The binder covers a mostly helical surface of the RNA polymerase sigma-70 factor from Fodinibius, where aromatic and aliphatic side chains lie among charged ones. Nothing here was measured: all structures and effects on binding are computed predictions.

Target sequence: MNTAKGQTDELGDDLVEKIRQGDEHAFEKLFCKYYYDLCSFAYQFTSCEERAKDLVQDVFEKIWNRRKKWEVHRSVKAYLLKAVRNSAINNINKRGHRSEVRGTFSRERLRNIKPSIYRGADKKDELVDQIWEAVVAMPKRRRRVFILYHRHGLSYNEISEVLDISRKTVENHMGLALKDIRAQIG

Starting minibinder, 65 residues: PVKYLSAEEAREMSLEELVKRLKEIEEEAKKEGKEEAVFMLVMISPYLDEEKRKEVRKVIREILK

Predicted structure:
């Protein structure tokens, strides 16, 4: 039996139905609600603020253009994050050799990436910096599991869907991520 | 476990609402889920304005005491 009084996901479901019906105000609300979180996630693939914005805008454009057939089976947030990942991967695959360089660039840049667009952090808090350093140093899949769980609030099942890996694999990556963090901060 | 707080929710709250919510997170984290709470707060903090980031850091330090 579910809890009867959840509010956050019901608002998302209401927006989806209104958007299917062509409600432009509902679409604007969806865009404003998720834009920054999606750009933050897209940046992990592009390492470029402008390209991250382009990816996110493309995701929203496709949703609007196909709105009558738009279906969301889990949370709207998980759907949008998966759409961003798929868009990023498709760009890599479409470019062949340049995609290989960009793919390698994405992986290596994500290991060392700092959240530049949203970074206003005071470097006086050494523990916060240590945790970020540990996260950036993680292997790509481990880092993405950690970020999707802790920053984006996805369940293990949602992460499994977004990343196209088994739930058991998500659990294993999370366990290793926690071990890496604990080793860093001692 | 500690109830999730998104960066979007934290940006939309007033500073006073956020401080109240962070106090709830602190109290629950001290019972169970300290690491989960700290990691969540660290991961969302860069997406908040300066005043809110300061309050988040205070709570992280309190949880880890």
């Amino acid at each position: 039996m579910n809890t009867a009084k959840g509010q956050t996901d019901e608002l998302g479901d209401d927006l989806v139905e209104k958007i299917r019906q062509g409600d432009e105000h509902a679409f604007e609300k969806l865009f404003c609600k998720y834009y920054y979180d999606l750009c933050s996630f897209a940046y992990q693939f592009t390492s470029c603020e402008e390209r991250a914005k382009d990816l996110v805008q493309d995701v929203f454009e496709k949703i609007w253009n196909r709105r009558k057939k738009w279906e969301v089976h889990r949370s709207v947030k998980a759907y949008l994050l998966k759409a961003v990942r798929n868009s990023a991967i498709n760009n890599i695959n479409k470019r062949g050799h340049r995609s290989e360089v960009r793919g390698t660039f994405s992986r290596e840049r994500l290991r060392n990436i700092k959240p530049s667009i949203y970074r206003g952090a005071d470097k006086k808090d050494e523990l916060v910096d240590q945790i970020w350093e540990a996260v950036v140093a993680m292997p790509k899949r481990r880092r993405r599991v950690f970020i999707l769980y802790h920053r984006h609030g996805l369940s293990y099942n949602e992460i499994s869907e977004v990343l196209d890996i088994s739930r058991k694999t998500v659990e294993n990556h999370m366990g290793l991520a926690l071990k890496d963090i604990r080793a860093q901060i001692g | 476990p500690v109830k999730y707080l998104s960066a979007e929710e934290a940006r939309e709250m007033s500073l006073e609402e956020l401080v109240k919510r962070l106090k709830e997170i602190e109290e629950e984290a001290k019972k169970e889920g300290k690491e989960e709470a700290v990691f969540m707060l660290v991961m969302i903090s860069p997406y908040l304005d300066e005043e809110k980031r300061k309050e988040v850091r205070k709570v992280i330090r309190e949880i880890l005491k």

Each variant is made by mutating the incumbent, the best binder so far, and is compared with it.

The first variant has tyrosine in place of Glu8, a helix 1 residue that rests against target Lys33 near the like-charged Asp37. This form is predicted to grip the target about as tightly, and the incumbent stays. Tyr8 still touches Lys33, and removing the charge brings no evident gain.

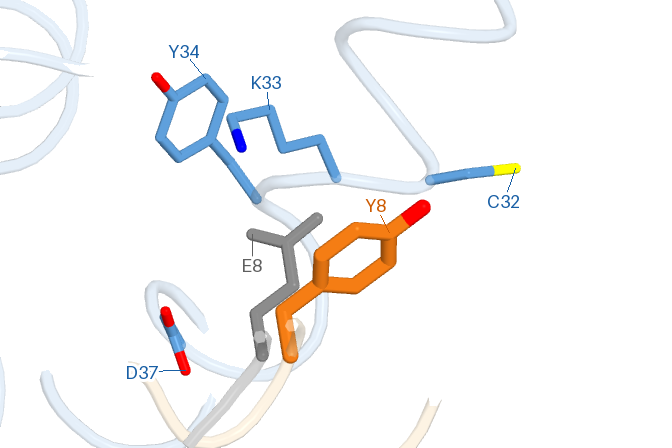
Tyrosine (orange) in place of Glu8 (gray), with target Lys33 and Asp37 in blue. Only one of the repeated predictions is pictured each time, with dashes for its possible hydrogen bonds; some don't hold up in repeat predictions, and the text doesn't count them.

Threonine in place of Met43 alters a helix 3 residue lying against target Trp132, Phe146, His150 and Arg151. Given this mutation, the model expects greatly diminished binding. No reliable bound arrangement emerges, perhaps because the shorter side chain cannot fill methionine's space with the neighboring binder residues as they are.

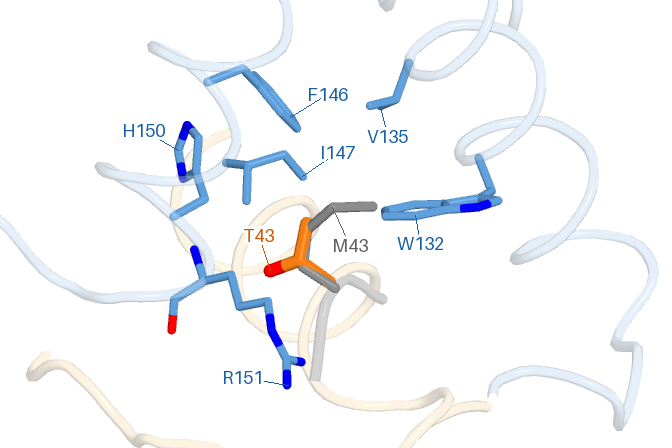
Threonine in place of Met43, with target Trp132, Phe146, His150 and Arg151.

Tyrosine in place of Arg61 replaces a helix 4 residue that forms a salt bridge with target Asp125. The variant is predicted to bind more tightly and becomes the incumbent. Tyr61 meets target Leu127, and binder Met43 now reaches target Val135, suggesting that added nonpolar contact outweighs the salt bridge.

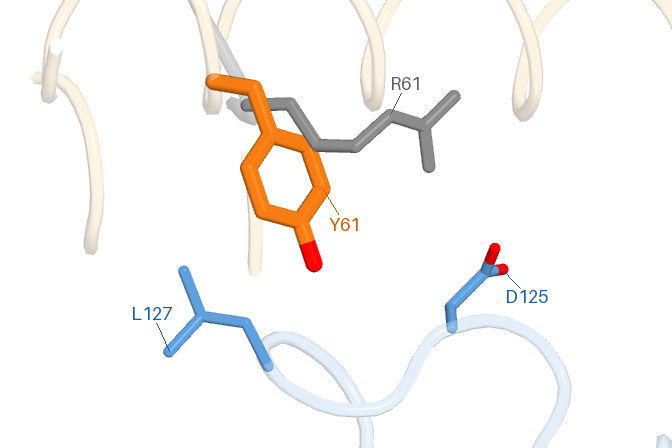
Tyrosine in place of Arg61, with target Asp125 and Leu127.

Lysine in place of Glu35 comes together with alanine in place of Met43, both in helix 3. Glu35 pairs with target Arg182, while Met43 occupies the patch around target Trp132 and Phe146. The predicted consequence is severely weakened binding. The model cannot place this binder reliably; charge repulsion, lost packing or both may be responsible.

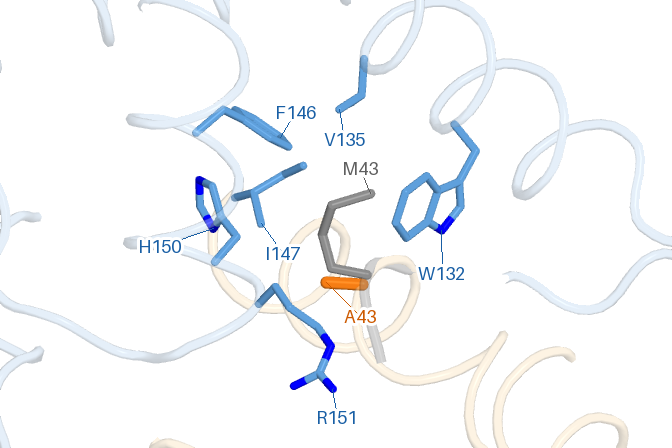
Alanine in place of Met43, overlaid on the earlier pose, with target Trp132, Val135 and Phe146.

Threonine in place of Pro46 changes another helix 3 contact with target Trp132. The threonine form is predicted to hold the target far less tightly. Its position is uncertain, but the proline ring may supply a local shape, or a fit against tryptophan, that threonine lacks.

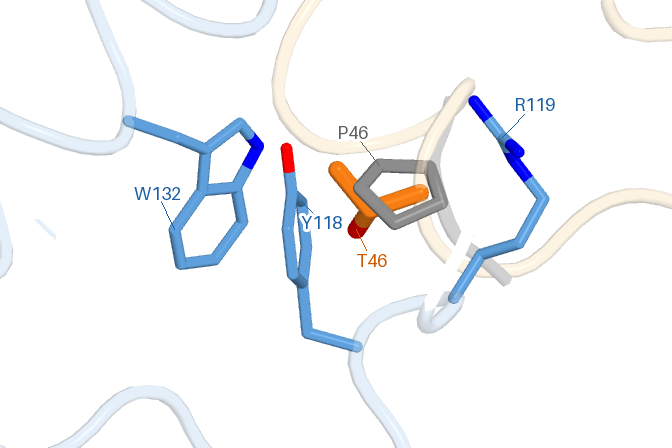
Threonine in place of Pro46, overlaid on the earlier pose, with target Tyr118 and Trp132.

The next variant combines threonine in place of Met43 with leucine in place of Tyr47. Met43 sits in the target's Trp132 patch, and Tyr47, a helical turn away, touches target Ser40 and Arg151. Given both mutations, the model expects improved binding, and both are carried forward. Thr43 contacts target Trp132, Phe146 and Ile147 and hydrogen-bonds with Arg151, which Leu47 also touches. Binder Tyr4 gains hydrogen bonds to target Lys77 and the His152 backbone, while binder Val42 loses its contact with target Val128 and its backbone hydrogen bond to Trp132. Since threonine fared poorly alongside Tyr47, the smaller leucine may be what lets it settle against the target.

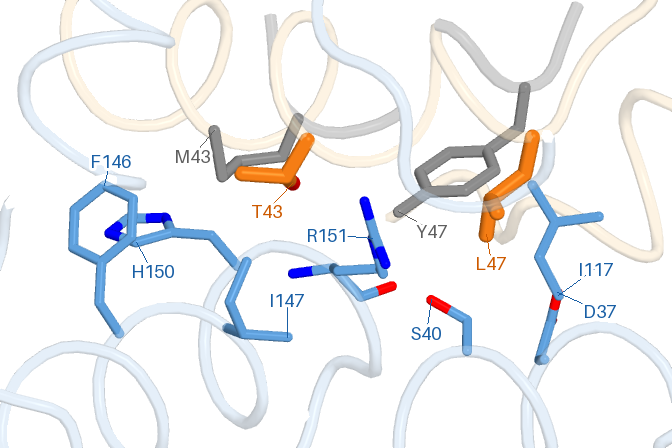
Threonine in place of Met43 and leucine in place of Tyr47, with target Ser40, Phe146, Ile147 and Arg151.

Isoleucine in place of Tyr4 is paired with tryptophan in place of Leu64. Tyr4, in a loop, hydrogen-bonds to target Lys77 and the backbone of Arg151 and His152; Leu64, in helix 4, touches target Leu127. Predicted binding is on par with the incumbent, so neither mutation is kept. Ile4 touches target Thr3 instead, and Trp64 adds target Ile185. A gain at one site could be masking a loss at the other.

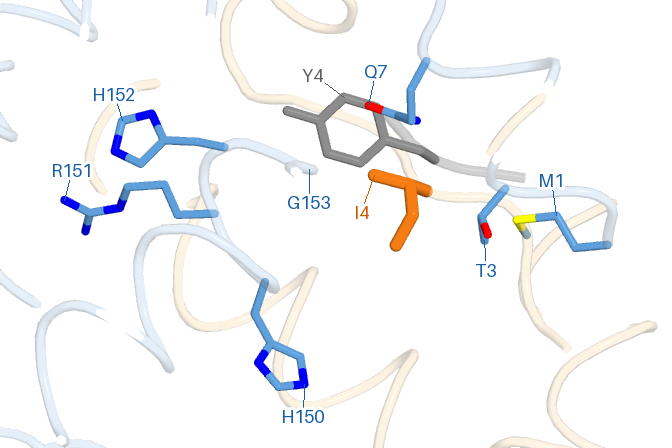
Isoleucine in place of Tyr4, with target Thr3, Arg151, His152 and Gly153.

Arginine in place of Met40 alters a helix 3 residue that only grazes target His150. The computed consequence is weakened binding. Arg40 lies against His150, but binder Tyr4 loses its hydrogen bond to target Lys77, so the closer contact may come at a cost elsewhere.

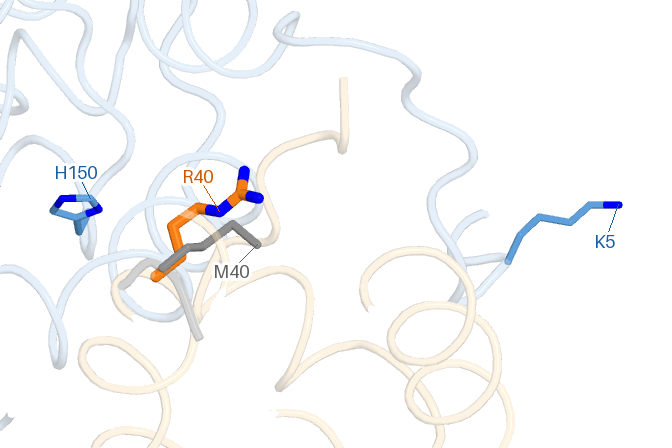
Arginine in place of Met40, with target Lys5 and His150.

Asparagine in place of Arg11 replaces a helix 1 residue that leans on target Tyr36 and forms a salt bridge with Asp37. This form is predicted to grip far less tightly. No dependable complex results, plausibly because the short, neutral amide offers neither arginine's reach nor its charge.

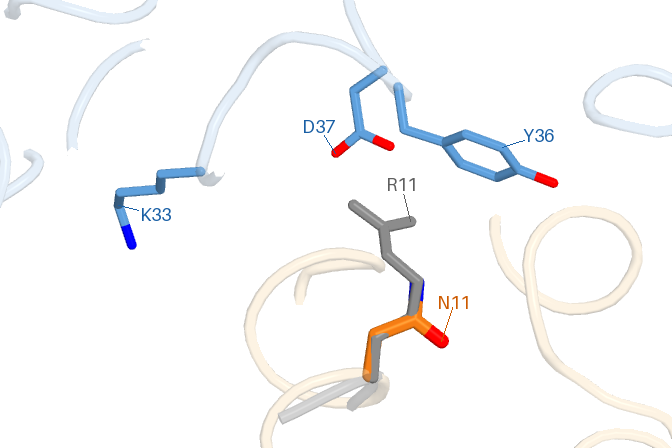
Asparagine in place of Arg11, overlaid on the earlier pose, with target Tyr36 and Asp37.

Glycine in place of Val42 changes a helix 3 contact with target Ile131 and Trp132. Given glycine, the model expects sharply diminished binding. The binder's placement is unresolved; glycine offers no side chain for packing and may also loosen the helix.

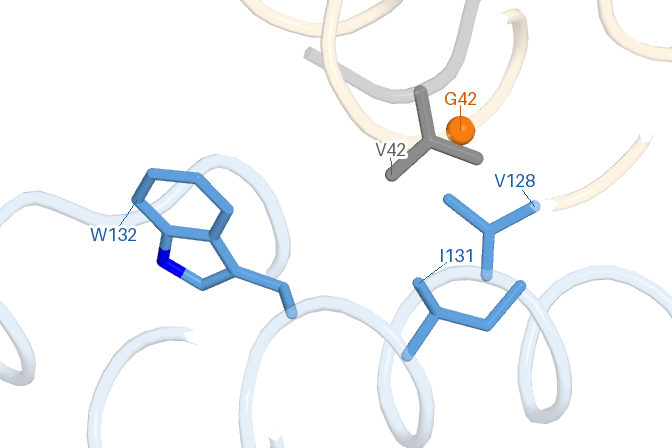
Glycine in place of Val42, with target Val128, Ile131 and Trp132.

Tyrosine in place of Glu8 returns on the current incumbent, where Glu8 touches target Lys33, Tyr34 and the like-charged Asp37 and forms a salt bridge with Lys77. The variant is predicted to bind more tightly and becomes the incumbent. Tyr8 keeps only the Lys33 contact, and binder Leu47 gains target Ser40. Binder Tyr4 and Arg57 lose contact with target Lys77 and Asp122, respectively. Relief of repulsion may matter more now that Glu8 presses on Asp37, although the contacts do not fully explain the gain.

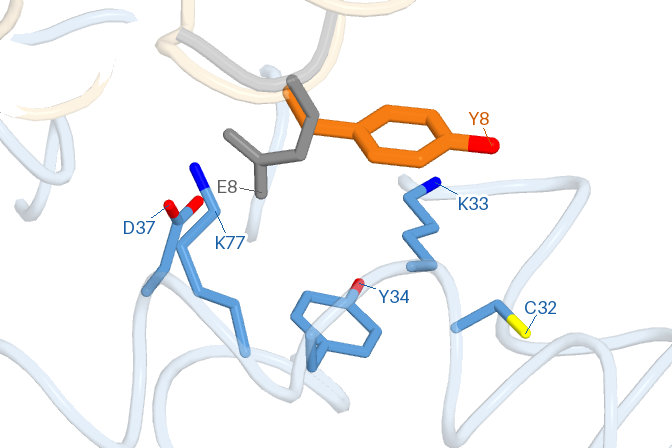
Tyrosine in place of Glu8, with target Lys33, Tyr34, Asp37 and Lys77.

Isoleucine in place of Phe39 accompanies glycine in place of Thr43. Phe39, in helix 3, sits among target Ile131, Phe146, His150, Leu178 and Ile181, and Thr43 lies against target Trp132, Phe146, Ile147 and Arg151. The expected consequence is greatly weakened binding. The model finds no convincing pose. Both mutations remove packing surface, and their effects cannot be separated.

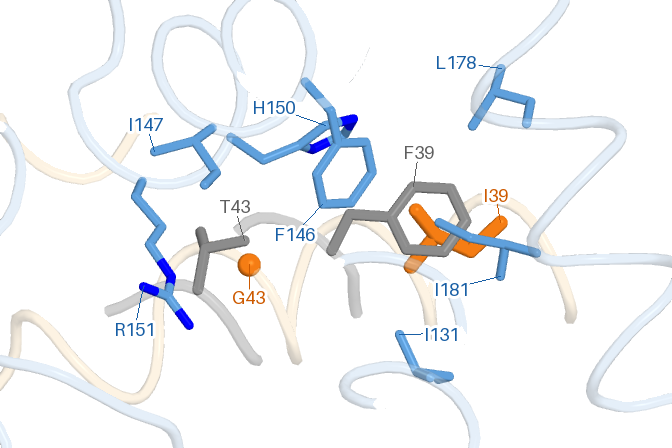
Isoleucine in place of Phe39 and glycine in place of Thr43, with target Ile131, Phe146, Arg151 and Leu178.

Asparagine in place of Phe39 is combined with glutamate in place of Arg57. Phe39 fills the pocket just described, while Arg57, in helix 4, touches target Val128 and forms salt bridges with Asp125 and Asp129. This form is predicted to hold the target much less tightly. Its contacts are uncertain, but either a polar group in the pocket or an acid facing acids could account for the result.

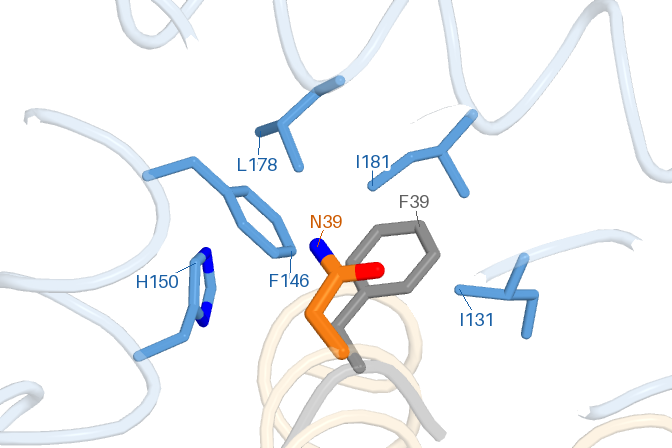
Asparagine in place of Phe39, with target Ile131, Phe146, His150, Leu178 and Ile181.

Asparagine in place of Phe39 next appears alone, at the same pocket around target Phe146. Given this single mutation, the model expects greatly diminished binding. Again no reliable pose emerges. This change suffices without the charge reversal, probably because a small amide suits the largely hydrophobic pocket poorly.

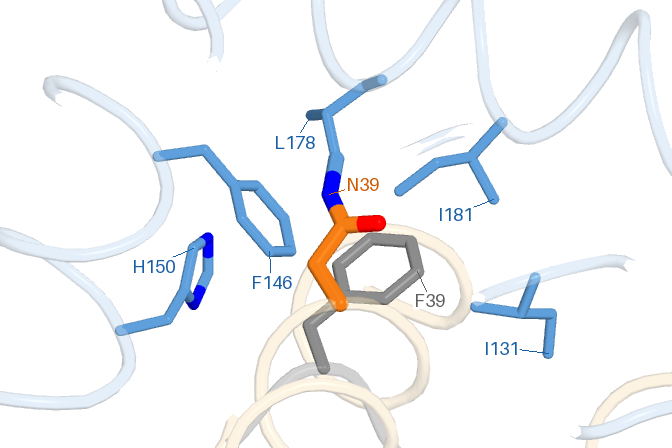
Asparagine in place of Phe39, among target Ile131, Phe146, Leu178 and Ile181.

Histidine in place of Met40 revisits the glancing contact with target His150. Predicted binding is looser than the incumbent's. His40 hydrogen-bonds to the His150 backbone and some packing is gained elsewhere, but binder Tyr4 loses its hydrogen bond to target His152, and binder Arg11 its salt bridge to target Asp37. As with arginine, engaging His150 from here seems to disturb other polar contacts.

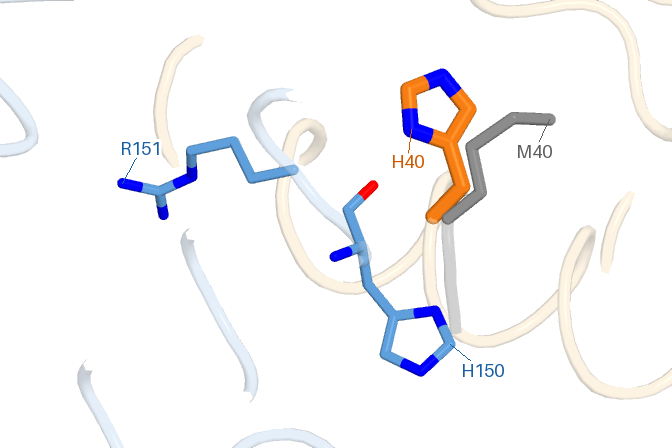
Histidine in place of Met40, with target His150 and Arg151.

Tyrosine in place of Leu47 restores the starting residue where leucine touches target Ser40 and Arg151. The modelled consequence is severely weakened binding. Tyr47 hydrogen-bonds to both, yet the binder shifts, its Arg11 losing the salt bridge to target Asp37 and its Ile44 losing contact with target Arg151. Together with the earlier variants, this suggests that Thr43 is poorly compatible with the bulky ring at position 47.

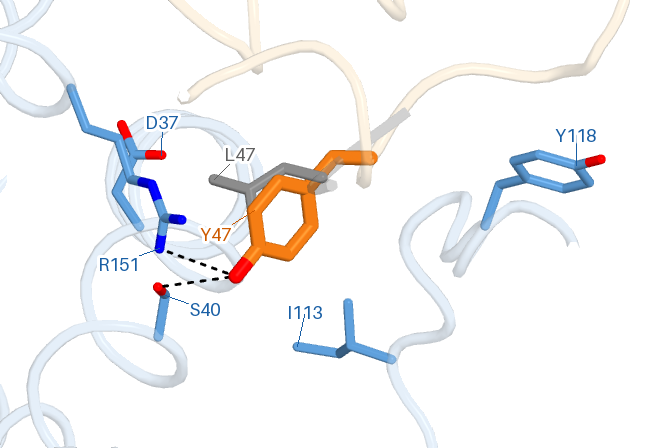
Tyrosine in place of Leu47, with target Ser40, Tyr118 and Arg151.

Arginine in place of Glu35 changes the residue that forms a salt bridge with target Arg182. The arginine form is predicted to grip far less tightly. It has no well-defined bound position, and the likely cause is repulsion from Arg182, consistent with the earlier variant carrying lysine here.

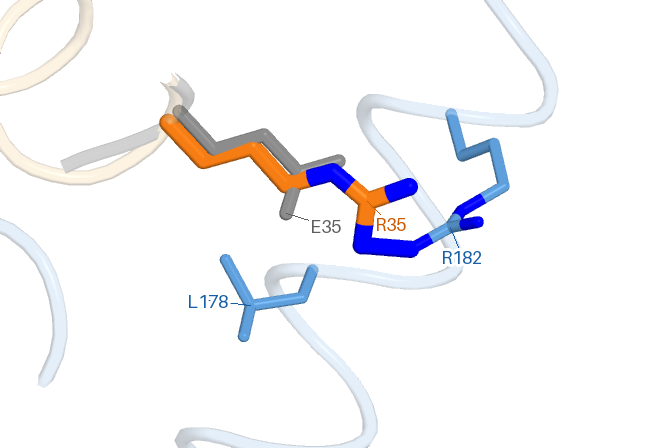
Arginine in place of Glu35, with target Leu178 and Arg182.

The best design has tyrosine in place of both Glu8 and Arg61, threonine in place of Met43 and leucine in place of Tyr47. It is predicted to bind far better than the starting design, with a confidently modelled interface.

Final sequence: PVKYLSAYEAREMSLEELVKRLKEIEEEAKKEGKEEAVFMLVTISPLLDEEKRKEVRKVIYEILK

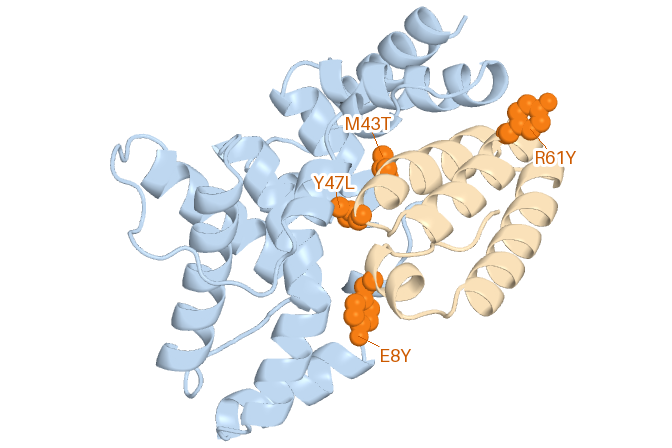
The final complex, with the target pale blue, the binder pale orange and the side chains that differ from the start as orange spheres.

The predictions favor an interface built on binder helix 3: a large hydrophobic ring at position 39 for the pocket around target Phe146, and valine at 42 and proline at 46 against target Trp132. Threonine at 43 is favored when paired with leucine at 47, both meeting target Arg151. Around this core, the model favors complementary charges, with binder Arg11 facing target Asp37 and binder Glu35 facing target Arg182. Binder Arg57 probably serves likewise at target Asp125 and Asp129, though it is never mutated alone.

Tyrosine is favored at binder position 61, although it is not among the final design's main contacts, and at position 8 only in the later background. The predictions argue against stripping side chains from the core, placing a small polar residue at 39, reversing the charge at 35, putting arginine or histidine at 40, or combining Thr43 with Tyr47. A new hydrogen bond appears to be worth little here when established contacts are displaced along with it.